Nanobody changes on the basic face of the prophage integrase IntA

One phenylalanine stands out on this face of the target. It sits on a helix among charged neighbors, close to strands rich in arginine and lysine, and offers a binder a greasy foothold in a patch dominated by positive charge. The target is the prophage integrase IntA from Pseudidiomarina, and the binder is a nanobody that reaches it through its three variable loops, CDR1, CDR2 and CDR3.

Target sequence: MPRNTKPLSAREVSEAKPKDKEYNLSDGQGLHLRVKPSGKRVWIFNYFEPFTKRRRNLTLGTFPDLSLALAREKRQQNRELLAQDIDPISHRDEQFETKRAAANNTFKAGRV
Starting nanobody: EVQLVESGGGLVQAGGSLRLSCVASGIIFISDDMAWYRQPPGNERDWVATIDGDTTNYADSVKGRFTVSRDNAKNTLYLQMNSLEPEDTATYYCWDDNYLIWGQGTLVTVSS

Predicted starting complex, target first:
């Protein structure tokens, strides 16, 4: 029988306390709140890379700067990438490299 | 293509020091969590140290002797190993908790 994951409440997120070892609280569909021994709470999207099926963790942001609602929005955006066979980590890293290359403006400076 | 490449291993006398490096290629260090593991000859791979942002944690067997650090400008994770003992002999591996990948390893041999 398939397992059901209950969504987190905002209360569960805000009241999550550190333990001796890090642990995860699942919101379903790959979204987890990782609670570190330091007390740091990090939103992680765990998923399978398209085609290769290697497991990946995408760090979305840190609670409370990134709320449960915003973390869920980022989960949905990344699930939409997966539906298109686009790897979320690779997509983010490629966009970062594209912005860095554009800032250097090597094409537009006529250095051909 | 994302790869981790360890270096700095070699033969060292007991009481000596080595500094291992792990260079990430094709990625920017945007992960908060990286780690060092080691595999002694004929044994399982054991956790050595973790770095999470500014927070470091160590296995009891290496506390006070080993220091993990990173240089984001060089995209490099380091392991400074002091007061080396023959039981530190192992292949040392770098781990990235976002890509969930290992490096190829670098051999450290500590002779008496």
């Amino acid at each position: 029988m398939p397992r059901n994951t209950k969504p987190l409440s905002a209360r569960e997120v805000s009241e999550a306390k550190p333990k001796d070892k890090e642990y995860n609280l699942s919101d379903g569909q790959g979204l987890h709140l990782r609670v570190k021994p330091s007390g740091k709470r990090v939103w992680i999207f765990n998923y399978f890379e398209p085609f290769t099926k290697r497991r990946r963790n995408l760090t979305l942001g840190t609670f409370p700067d990134l709320s449960l609602a915003l973390a869920r929005e980022k989960r949905q955006q990344n699930r939409e990438l997966l539906a298109q066979d686009i790897d979320p980590i690779s997509h983010r890293d490629e966009q970062f490299e594209t912005k860095r290359a554009a800032a250097n403006n090597t094409f537009k400076a006529g250095r051909v | 293509e994302v790869q981790l490449v360890e270096s700095g291993g070699g033969l060292v006398q007991a009481g000596g020091s080595l500094r291992l490096s792990c260079v990430a290629s094709g990625i920017i260090f945007i992960s908060d969590d990286m780690a060092w593991y080691r595999q002694p000859p004929g044994n399982e791979r054991d956790w050595v140290a973790t770095i999470d942002g500014d927070t470091t944690n160590y296995a009891d067997s290496v506390k006070g002797r080993f220091t993990v650090s990173r240089d984001n400008a060089k995209n490099t994770l380091y392991l400074q190993m002091n007061s080396l003992e023959p039981e530190d002999t192992a292949t040392y591996y770098c781990w990235d908790d976002n890509y969930l990948i290992w490096g190829q390893g670098t051999l450290v041999t500590v002779s008496s």

Residues are counted sequentially along each chain, so nanobody numbers may differ from antibody schemes. The phenylalanine is the target's Phe96. Nearby are the target's acidic Asp93 and Glu97, and a basic group that includes Arg34, Lys36, Lys40, Arg55, Arg56 and Arg92. Every structure here is a model, and every reported effect on binding is a computed score, not a laboratory result. Each trial is compared with the running best, which at first is the starting nanobody.

Trial 1 is Asp52Glu+Leu100Arg. The grip of this variant on the target is predicted to loosen greatly, so the starting design remains the running best. In CDR2, Asp52 packs on the target's Lys36 and forms salt bridges with Lys36 and Lys40. In CDR3, Leu100 packs on the target's Arg55 and Arg56. The model finds no dependable placement for the variant, so its new contacts are unknown. A likely problem is Arg100, which brings positive charge toward two arginines.

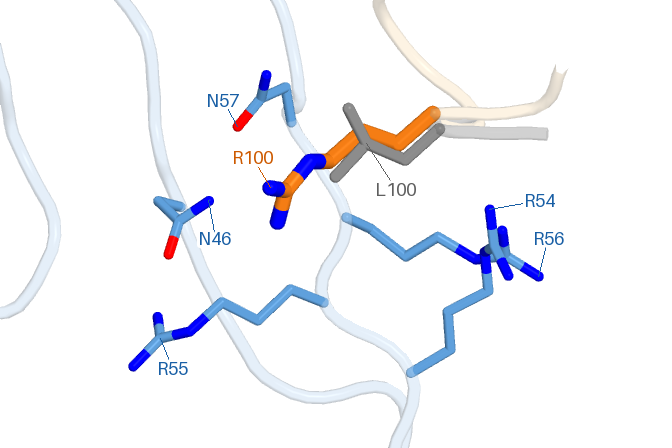
Close-up of Leu100Arg, with the old side chain in gray, the new one in orange and the target's Asn46, Arg54, Arg55, Arg56 and Asn57 in blue. Here and below, any dashes link polar atoms that lie close in one sampled model; a bond that most other predictions lack is treated as absent in the text.

Trial 2 is Tyr99Ser+Leu100Asn. In this binder, the pair is predicted to reduce binding greatly, and the running best stands. Tyr99, in CDR3, has a backbone hydrogen bond to the target's Arg56, packs on Arg56 and Ile89, and hydrogen-bonds to Asp93. Its neighbor Leu100 packs on the two arginines. No reliable pose emerges for the variant. Serine and asparagine probably give up too much nonpolar surface here.

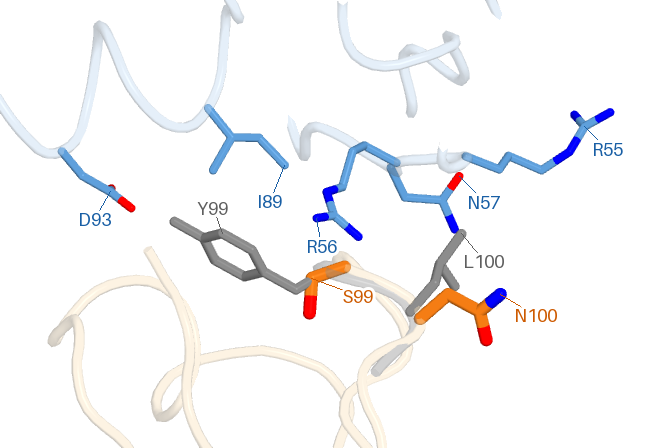
Close-up of Tyr99Ser and Leu100Asn, laid onto the earlier design's pose, with the target's Arg55, Arg56, Asn57, Ile89 and Asp93.

Trial 3 is Asp97Glu+Tyr99Trp. If the binder undergoes both changes, its complex with the target is expected to form less readily, a plain loss that leaves the running best in place. Asp97, in CDR3, forms a salt bridge with the target's Arg34 and a backbone hydrogen bond to Asn57. Glutamate keeps the charge and tryptophan keeps the aromatic character, but the modelled placement is uncertain. Tryptophan's larger size may be a poor fit where Tyr99 sat.

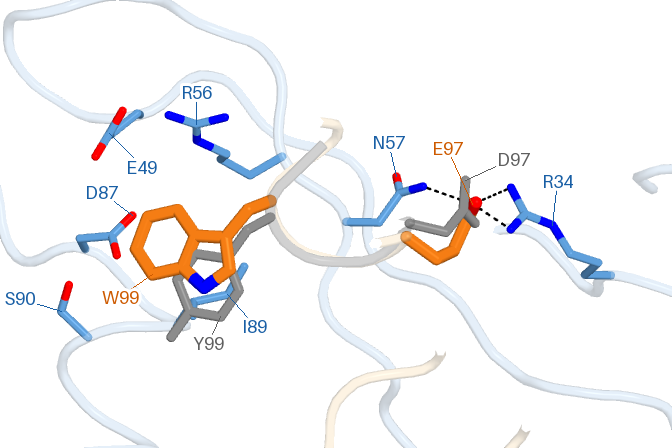
Close-up of Tyr99Trp and Asp97Glu, with the target's Arg34, Glu49, Arg56, Asn57, Asp87, Ile89 and Ser90.

Trial 4 is Asp33Glu+Asp97Tyr. With these changes, the predicted affinity of the binder for the target rises plainly, and the variant becomes the running best. In CDR1, Asp33 forms a salt bridge with the target's Lys36 but lies near the like-charged Glu22. Glu33 keeps the salt bridge without that clash of charge, which may help. Tyr97 gives up Asp97's contacts with Arg34 and Asn57 for only a light touch on Asn57, so its own contacts do not explain the gain. Elsewhere, the binder's Ile28 now also packs on the target's Glu97.

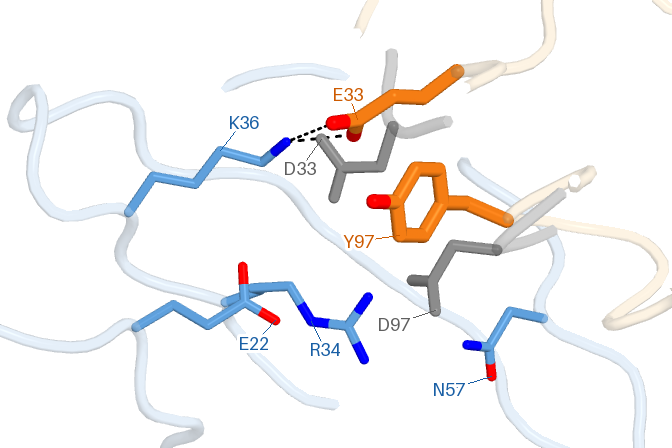
Close-up of Asp33Glu and Asp97Tyr, with the target's Glu22, Arg34, Lys36 and Asn57.

Trial 5 is Asp32Asn+Tyr99Trp. This form of the binder is predicted to grip the target far less tightly, and the trial 4 design stays in front. Asp32, in CDR1, forms a salt bridge with the target's Arg92, while Tyr99 still contacts Arg56, Ile89 and Asp93. The variant has no trustworthy pose. Asparagine is neutral, so the salt bridge to Arg92 cannot survive, which probably contributes.

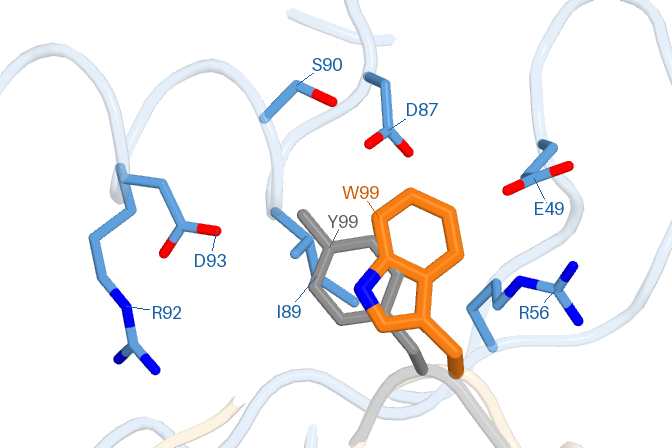
Close-up of Tyr99Trp, with the target's Glu49, Arg56, Asp87, Ile89, Ser90, Arg92 and Asp93.

Trial 6 is Ile28Asp+Tyr99Leu. The grip of the variant on the target is predicted to loosen greatly, and the running best is unchanged. Ile28, in CDR1, has a backbone hydrogen bond to the target's Asp93 and packs on Asp93, Phe96 and Glu97. The replacement's contacts cannot be read with confidence. Asp28 would put negative charge beside two acidic residues, a plausible source of repulsion.

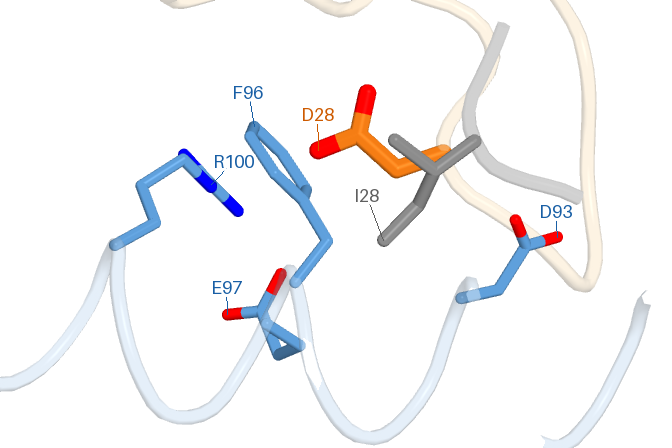
Close-up of Ile28Asp, laid onto the earlier design's pose, with the target's Asp93, Phe96, Glu97 and Arg100.

Trial 7 is Ile27Leu+Asn98Arg. In this binder, the pair is expected to reduce binding by a large amount, so neither change is kept. Ile27, in CDR1, only grazes the target's Asp93. Asn98, in CDR3, does much more: its backbone pairs with that of the target's Asn57, and its side chain hydrogen-bonds to Asn57's backbone and to Thr59. The variant's pose is unclear. Arginine's bulk and charge seem a poor substitute for a small, neutral amide.

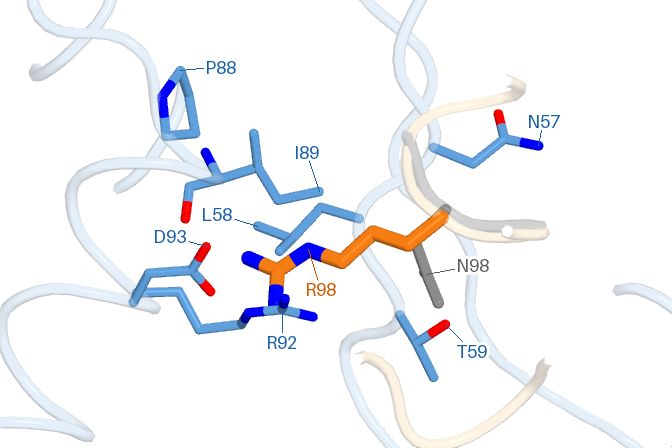
Close-up of Asn98Arg, laid onto the earlier design's pose, with the target's Asn57, Leu58, Thr59, Pro88, Ile89, Arg92 and Asp93.

Trial 8 is Glu33Gly+Ile101Phe. If the binder undergoes this pair, its complex with the target is predicted to form much less readily, and the running best holds. Glu33 forms a salt bridge with the target's Lys36, while Ile101, in CDR3, makes slight contact with Arg56. No firm placement is available for the variant. Glycine has no side chain to carry a charge, so losing the bond to Lys36 is a reasonable suspect.

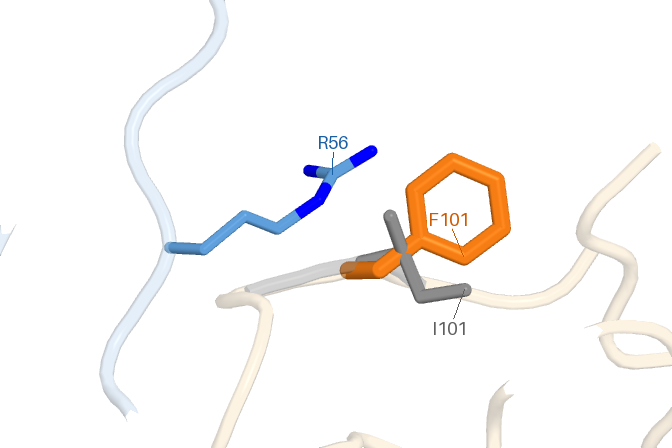
Close-up of Ile101Phe, laid onto the earlier design's pose, with the target's Arg56.

Trial 9 is Ile30Gly+Leu100Ile. With these changes, the computed affinity of the binder for the target rises plainly, and the variant becomes the new running best. Ile30, in CDR1, packs on the target's Phe96, and Gly30 loses that contact. Ile100 packs on Arg55, Arg56 and Asn57, just as Leu100 does. The gains lie elsewhere: Glu33 adds a salt bridge with Arg34, and Tyr97 packs on Arg34 and hydrogen-bonds through its side chain to Asn57. These added contacts may outweigh the lost one.

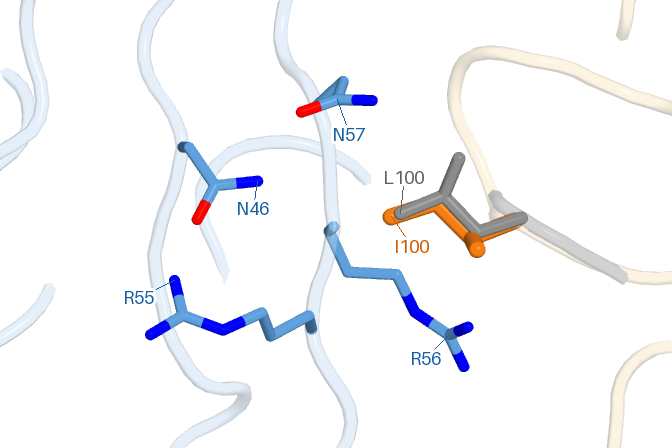
Close-up of Leu100Ile, with the target's Asn46, Arg55, Arg56 and Asn57.

Trial 10 is Ser31Ala+Thr55Ile. This form of the binder is predicted to grip the target far less tightly, and the trial 9 design remains the running best. Ser31, in CDR1, just reaches the target's Arg92, whereas Ala31 packs on it and adds a backbone hydrogen bond. Thr55, in CDR2, has no steady target contact before or after. Farther off, Glu33 loses its salt bridge with Arg34, and Tyr97 loses its packing and side-chain hydrogen bond on Asn57. Those losses may outweigh the local gain.

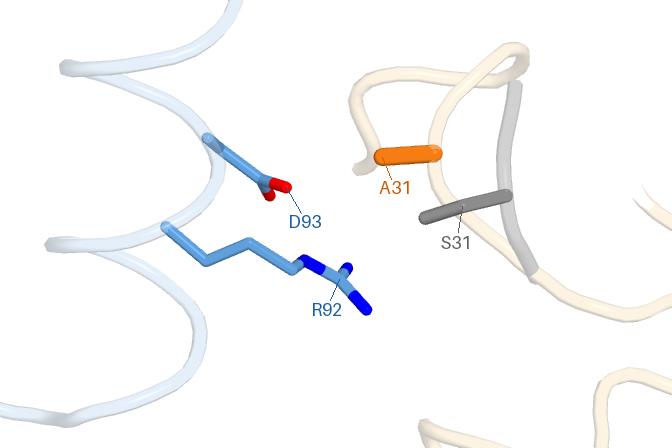
Close-up of Ser31Ala, with the target's Arg92 and Asp93.

Trial 11 is Thr55Ile+Asn57His. The grip of the variant on the target is predicted to loosen greatly, leaving the running best as it was. Both changes are in the binder's CDR2, and this Asn57 is not the target residue of the same number. Neither position holds a steady contact with the target, before or after. The contacts do not explain the drop.

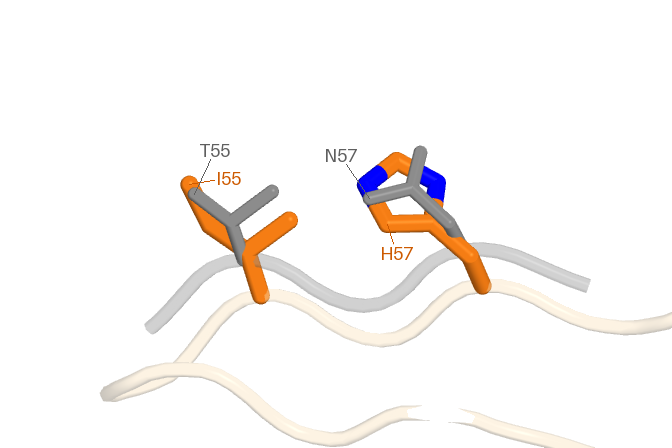
Close-up of Thr55Ile and Asn57His, with no target residue close enough to be drawn.

Trial 12 is Tyr97Asp+Ile100Gln. In this binder, the pair is predicted to reduce binding greatly, so the running best does not move. Asp97 regains a salt bridge with the target's Arg34 and keeps both the backbone and side-chain hydrogen bonds to Asn57, but loses Tyr97's packing. Gln100 still packs on Arg55, Arg56 and Asn57. Glu33 now lies near the like-charged Glu22. That repulsion, with the lost aromatic packing, may count against the variant.

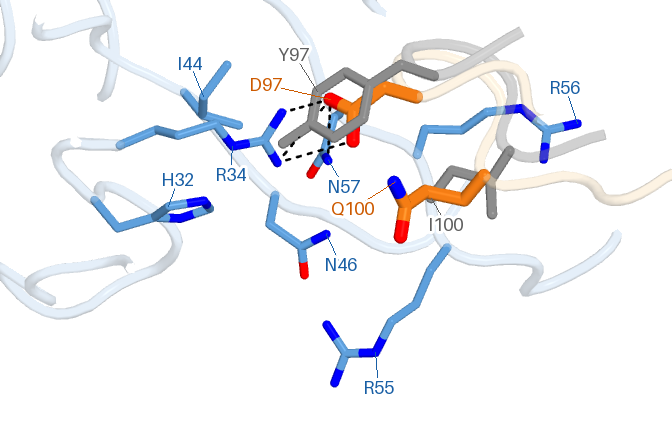
Close-up of Ile100Gln and Tyr97Asp, with the target's His32, Arg34, Ile44, Asn46, Arg55, Arg56 and Asn57.

Trial 13 is Ile27Arg+Tyr97Thr. If the binder undergoes both changes, its complex with the target is expected to form much less readily, and the trial 9 design is retained. Arg27 comes close to the target's like-charged Arg92. Thr97 keeps the backbone hydrogen bond to Asn57 but loses the tyrosine's packing and side-chain bond. Glu33's salt bridge with Arg34 and Tyr99's hydrogen bond to Asp93 also disappear. Repulsion at Arg92 and the smaller side chain at 97 may both contribute.

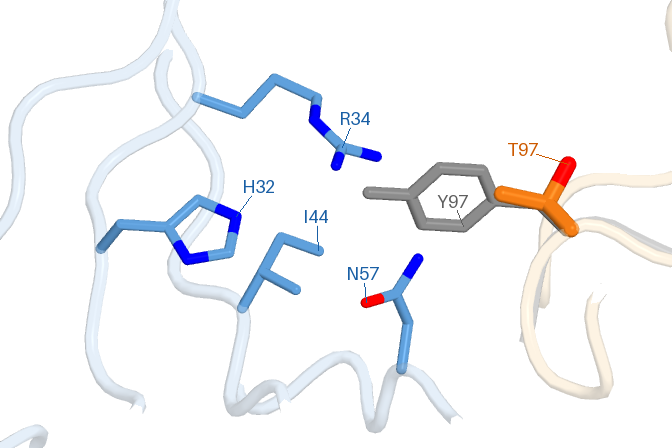
Close-up of Tyr97Thr, with the target's His32, Arg34, Ile44 and Asn57.

Trial 14 is Asp52Glu+Asn98Ala. With these changes, the predicted affinity of the binder for the target falls sharply, and the running best stays. Glu52 keeps the salt bridges with Lys36 and Lys40. Ala98 keeps the backbone pairing with Asn57 but loses the side-chain hydrogen bonds to Asn57's backbone and to Thr59. The whole pose shifts, and Tyr97 loses contacts with Asn57 while Tyr99 loses its bond to Asp93. Alanine's lack of a polar group is the likelier weakness.

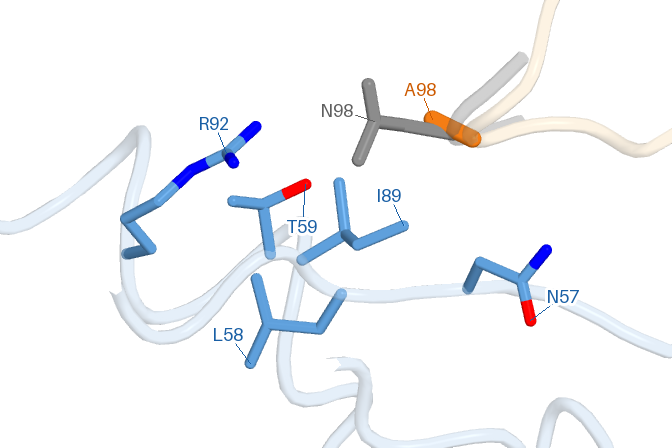
Close-up of Asn98Ala, with the target's Asn57, Leu58, Thr59, Ile89 and Arg92.

Trial 15 is Asn98Gln+Tyr99Trp. This form of the binder is predicted to grip the target far less tightly, and the running best is kept. Asn98 and Tyr99 together contact the target's Asn57, Thr59, Arg56, Ile89 and Asp93. The variant's own contacts are too uncertain to read. Glutamine keeps the amide but is longer, and tryptophan is bulkier than tyrosine, so size may be the trouble at either position.

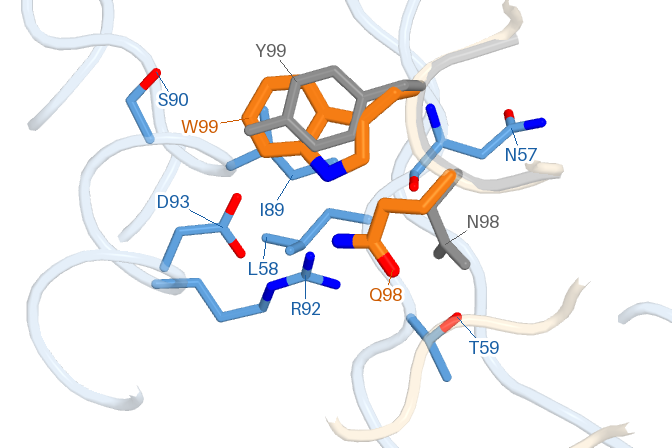
Close-up of Tyr99Trp and Asn98Gln, laid onto the earlier design's pose, with the target's Asn57, Leu58, Thr59, Ile89, Ser90, Arg92 and Asp93.

Trial 16 is Ser31Phe+Asn98Leu. The grip of the variant on the target is predicted to loosen greatly, and the running best survives. Ser31 has only a marginal contact with the target's Arg92, while Asn98 holds its bonds to Asn57 and Thr59. The model gives no secure pose for the replacements. Leucine cannot make side-chain hydrogen bonds, which probably hurts at position 98.

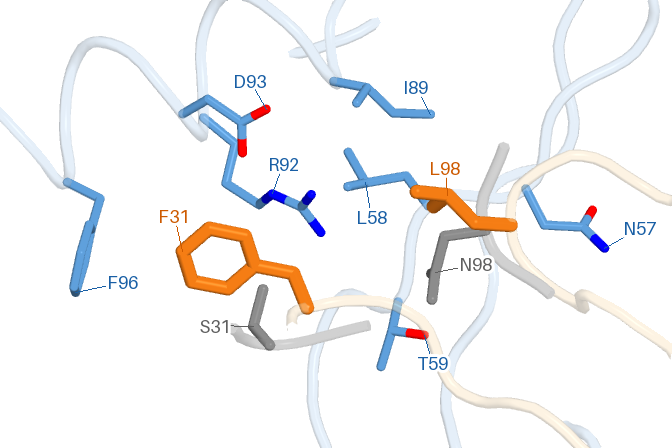
Close-up of Asn98Leu and Ser31Phe, with the target's Asn57, Leu58, Thr59, Ile89, Arg92, Asp93 and Phe96.

Trial 17 is Ile28Glu+Tyr99Gln. In this binder, the pair is expected to reduce binding greatly, and neither change is carried forward. Ile28 packs on the target's Phe96 and Glu97, and Tyr99 on Arg56 and Ile89. The variant's placement is not dependable. Glu28 would swap a greasy contact for negative charge near Glu97, while glutamine lacks tyrosine's aromatic ring.

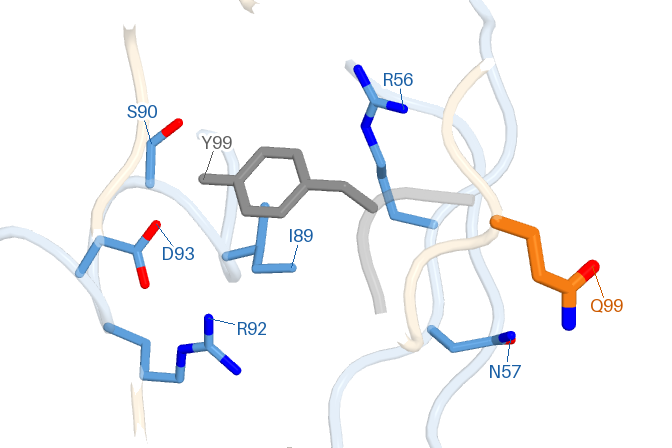
Close-up of Tyr99Gln, laid onto the earlier design's pose, with the target's Arg56, Asn57, Ile89, Ser90, Arg92 and Asp93.

The overall best is therefore the trial 9 design, which carries Asp33Glu+Asp97Tyr and Ile30Gly+Leu100Ile. It is predicted to bind far better than the starting nanobody, though confidence in its modelled interface is only moderate.

Best nanobody: EVQLVESGGGLVQAGGSLRLSCVASGIIFGSDEMAWYRQPPGNERDWVATIDGDTTNYADSVKGRFTVSRDNAKNTLYLQMNSLEPEDTATYYCWDYNYIIWGQGTLVTVSS

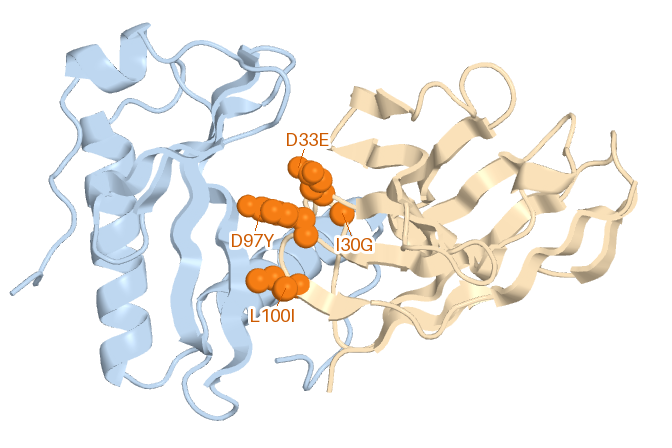
The whole final complex, with the target in pale blue, the binder in pale orange and the side chains that differ from the start as orange spheres.

What does this target want from a binder? The predictions favor acidic side chains facing its basic patch: Asp32 toward Arg92, Glu33 toward Arg34 and Lys36, and Asp52 toward Lys36 and Lys40. Glutamate at 52 keeps the same salt bridges in the one model that shows them, so its two failures may belong to its partners.

CDR3 carries much of the rest. Tyr97 suits Arg34 and Asn57 in the best design, where aspartate and threonine both accompany losses. Asn98 is best left alone: arginine, alanine, glutamine and leucine all coincide with large drops. Tyr99 looks equally demanding, since serine, tryptophan, leucine and glutamine all appear in weaker variants. Position 100 favors a nonpolar side chain, either leucine or isoleucine, over arginine, asparagine or glutamine. In CDR1, Ile28 offers Phe96 a greasy partner, and glycine is tolerated at position 30.

The things to avoid are acids at position 28, beside the target's own acidic residues, and added positive charge near its arginines. Thr55Ile also deserves caution, although its two losses have no contact-based explanation. Every trial changes two residues at once, so these are leanings for single positions, not isolated effects.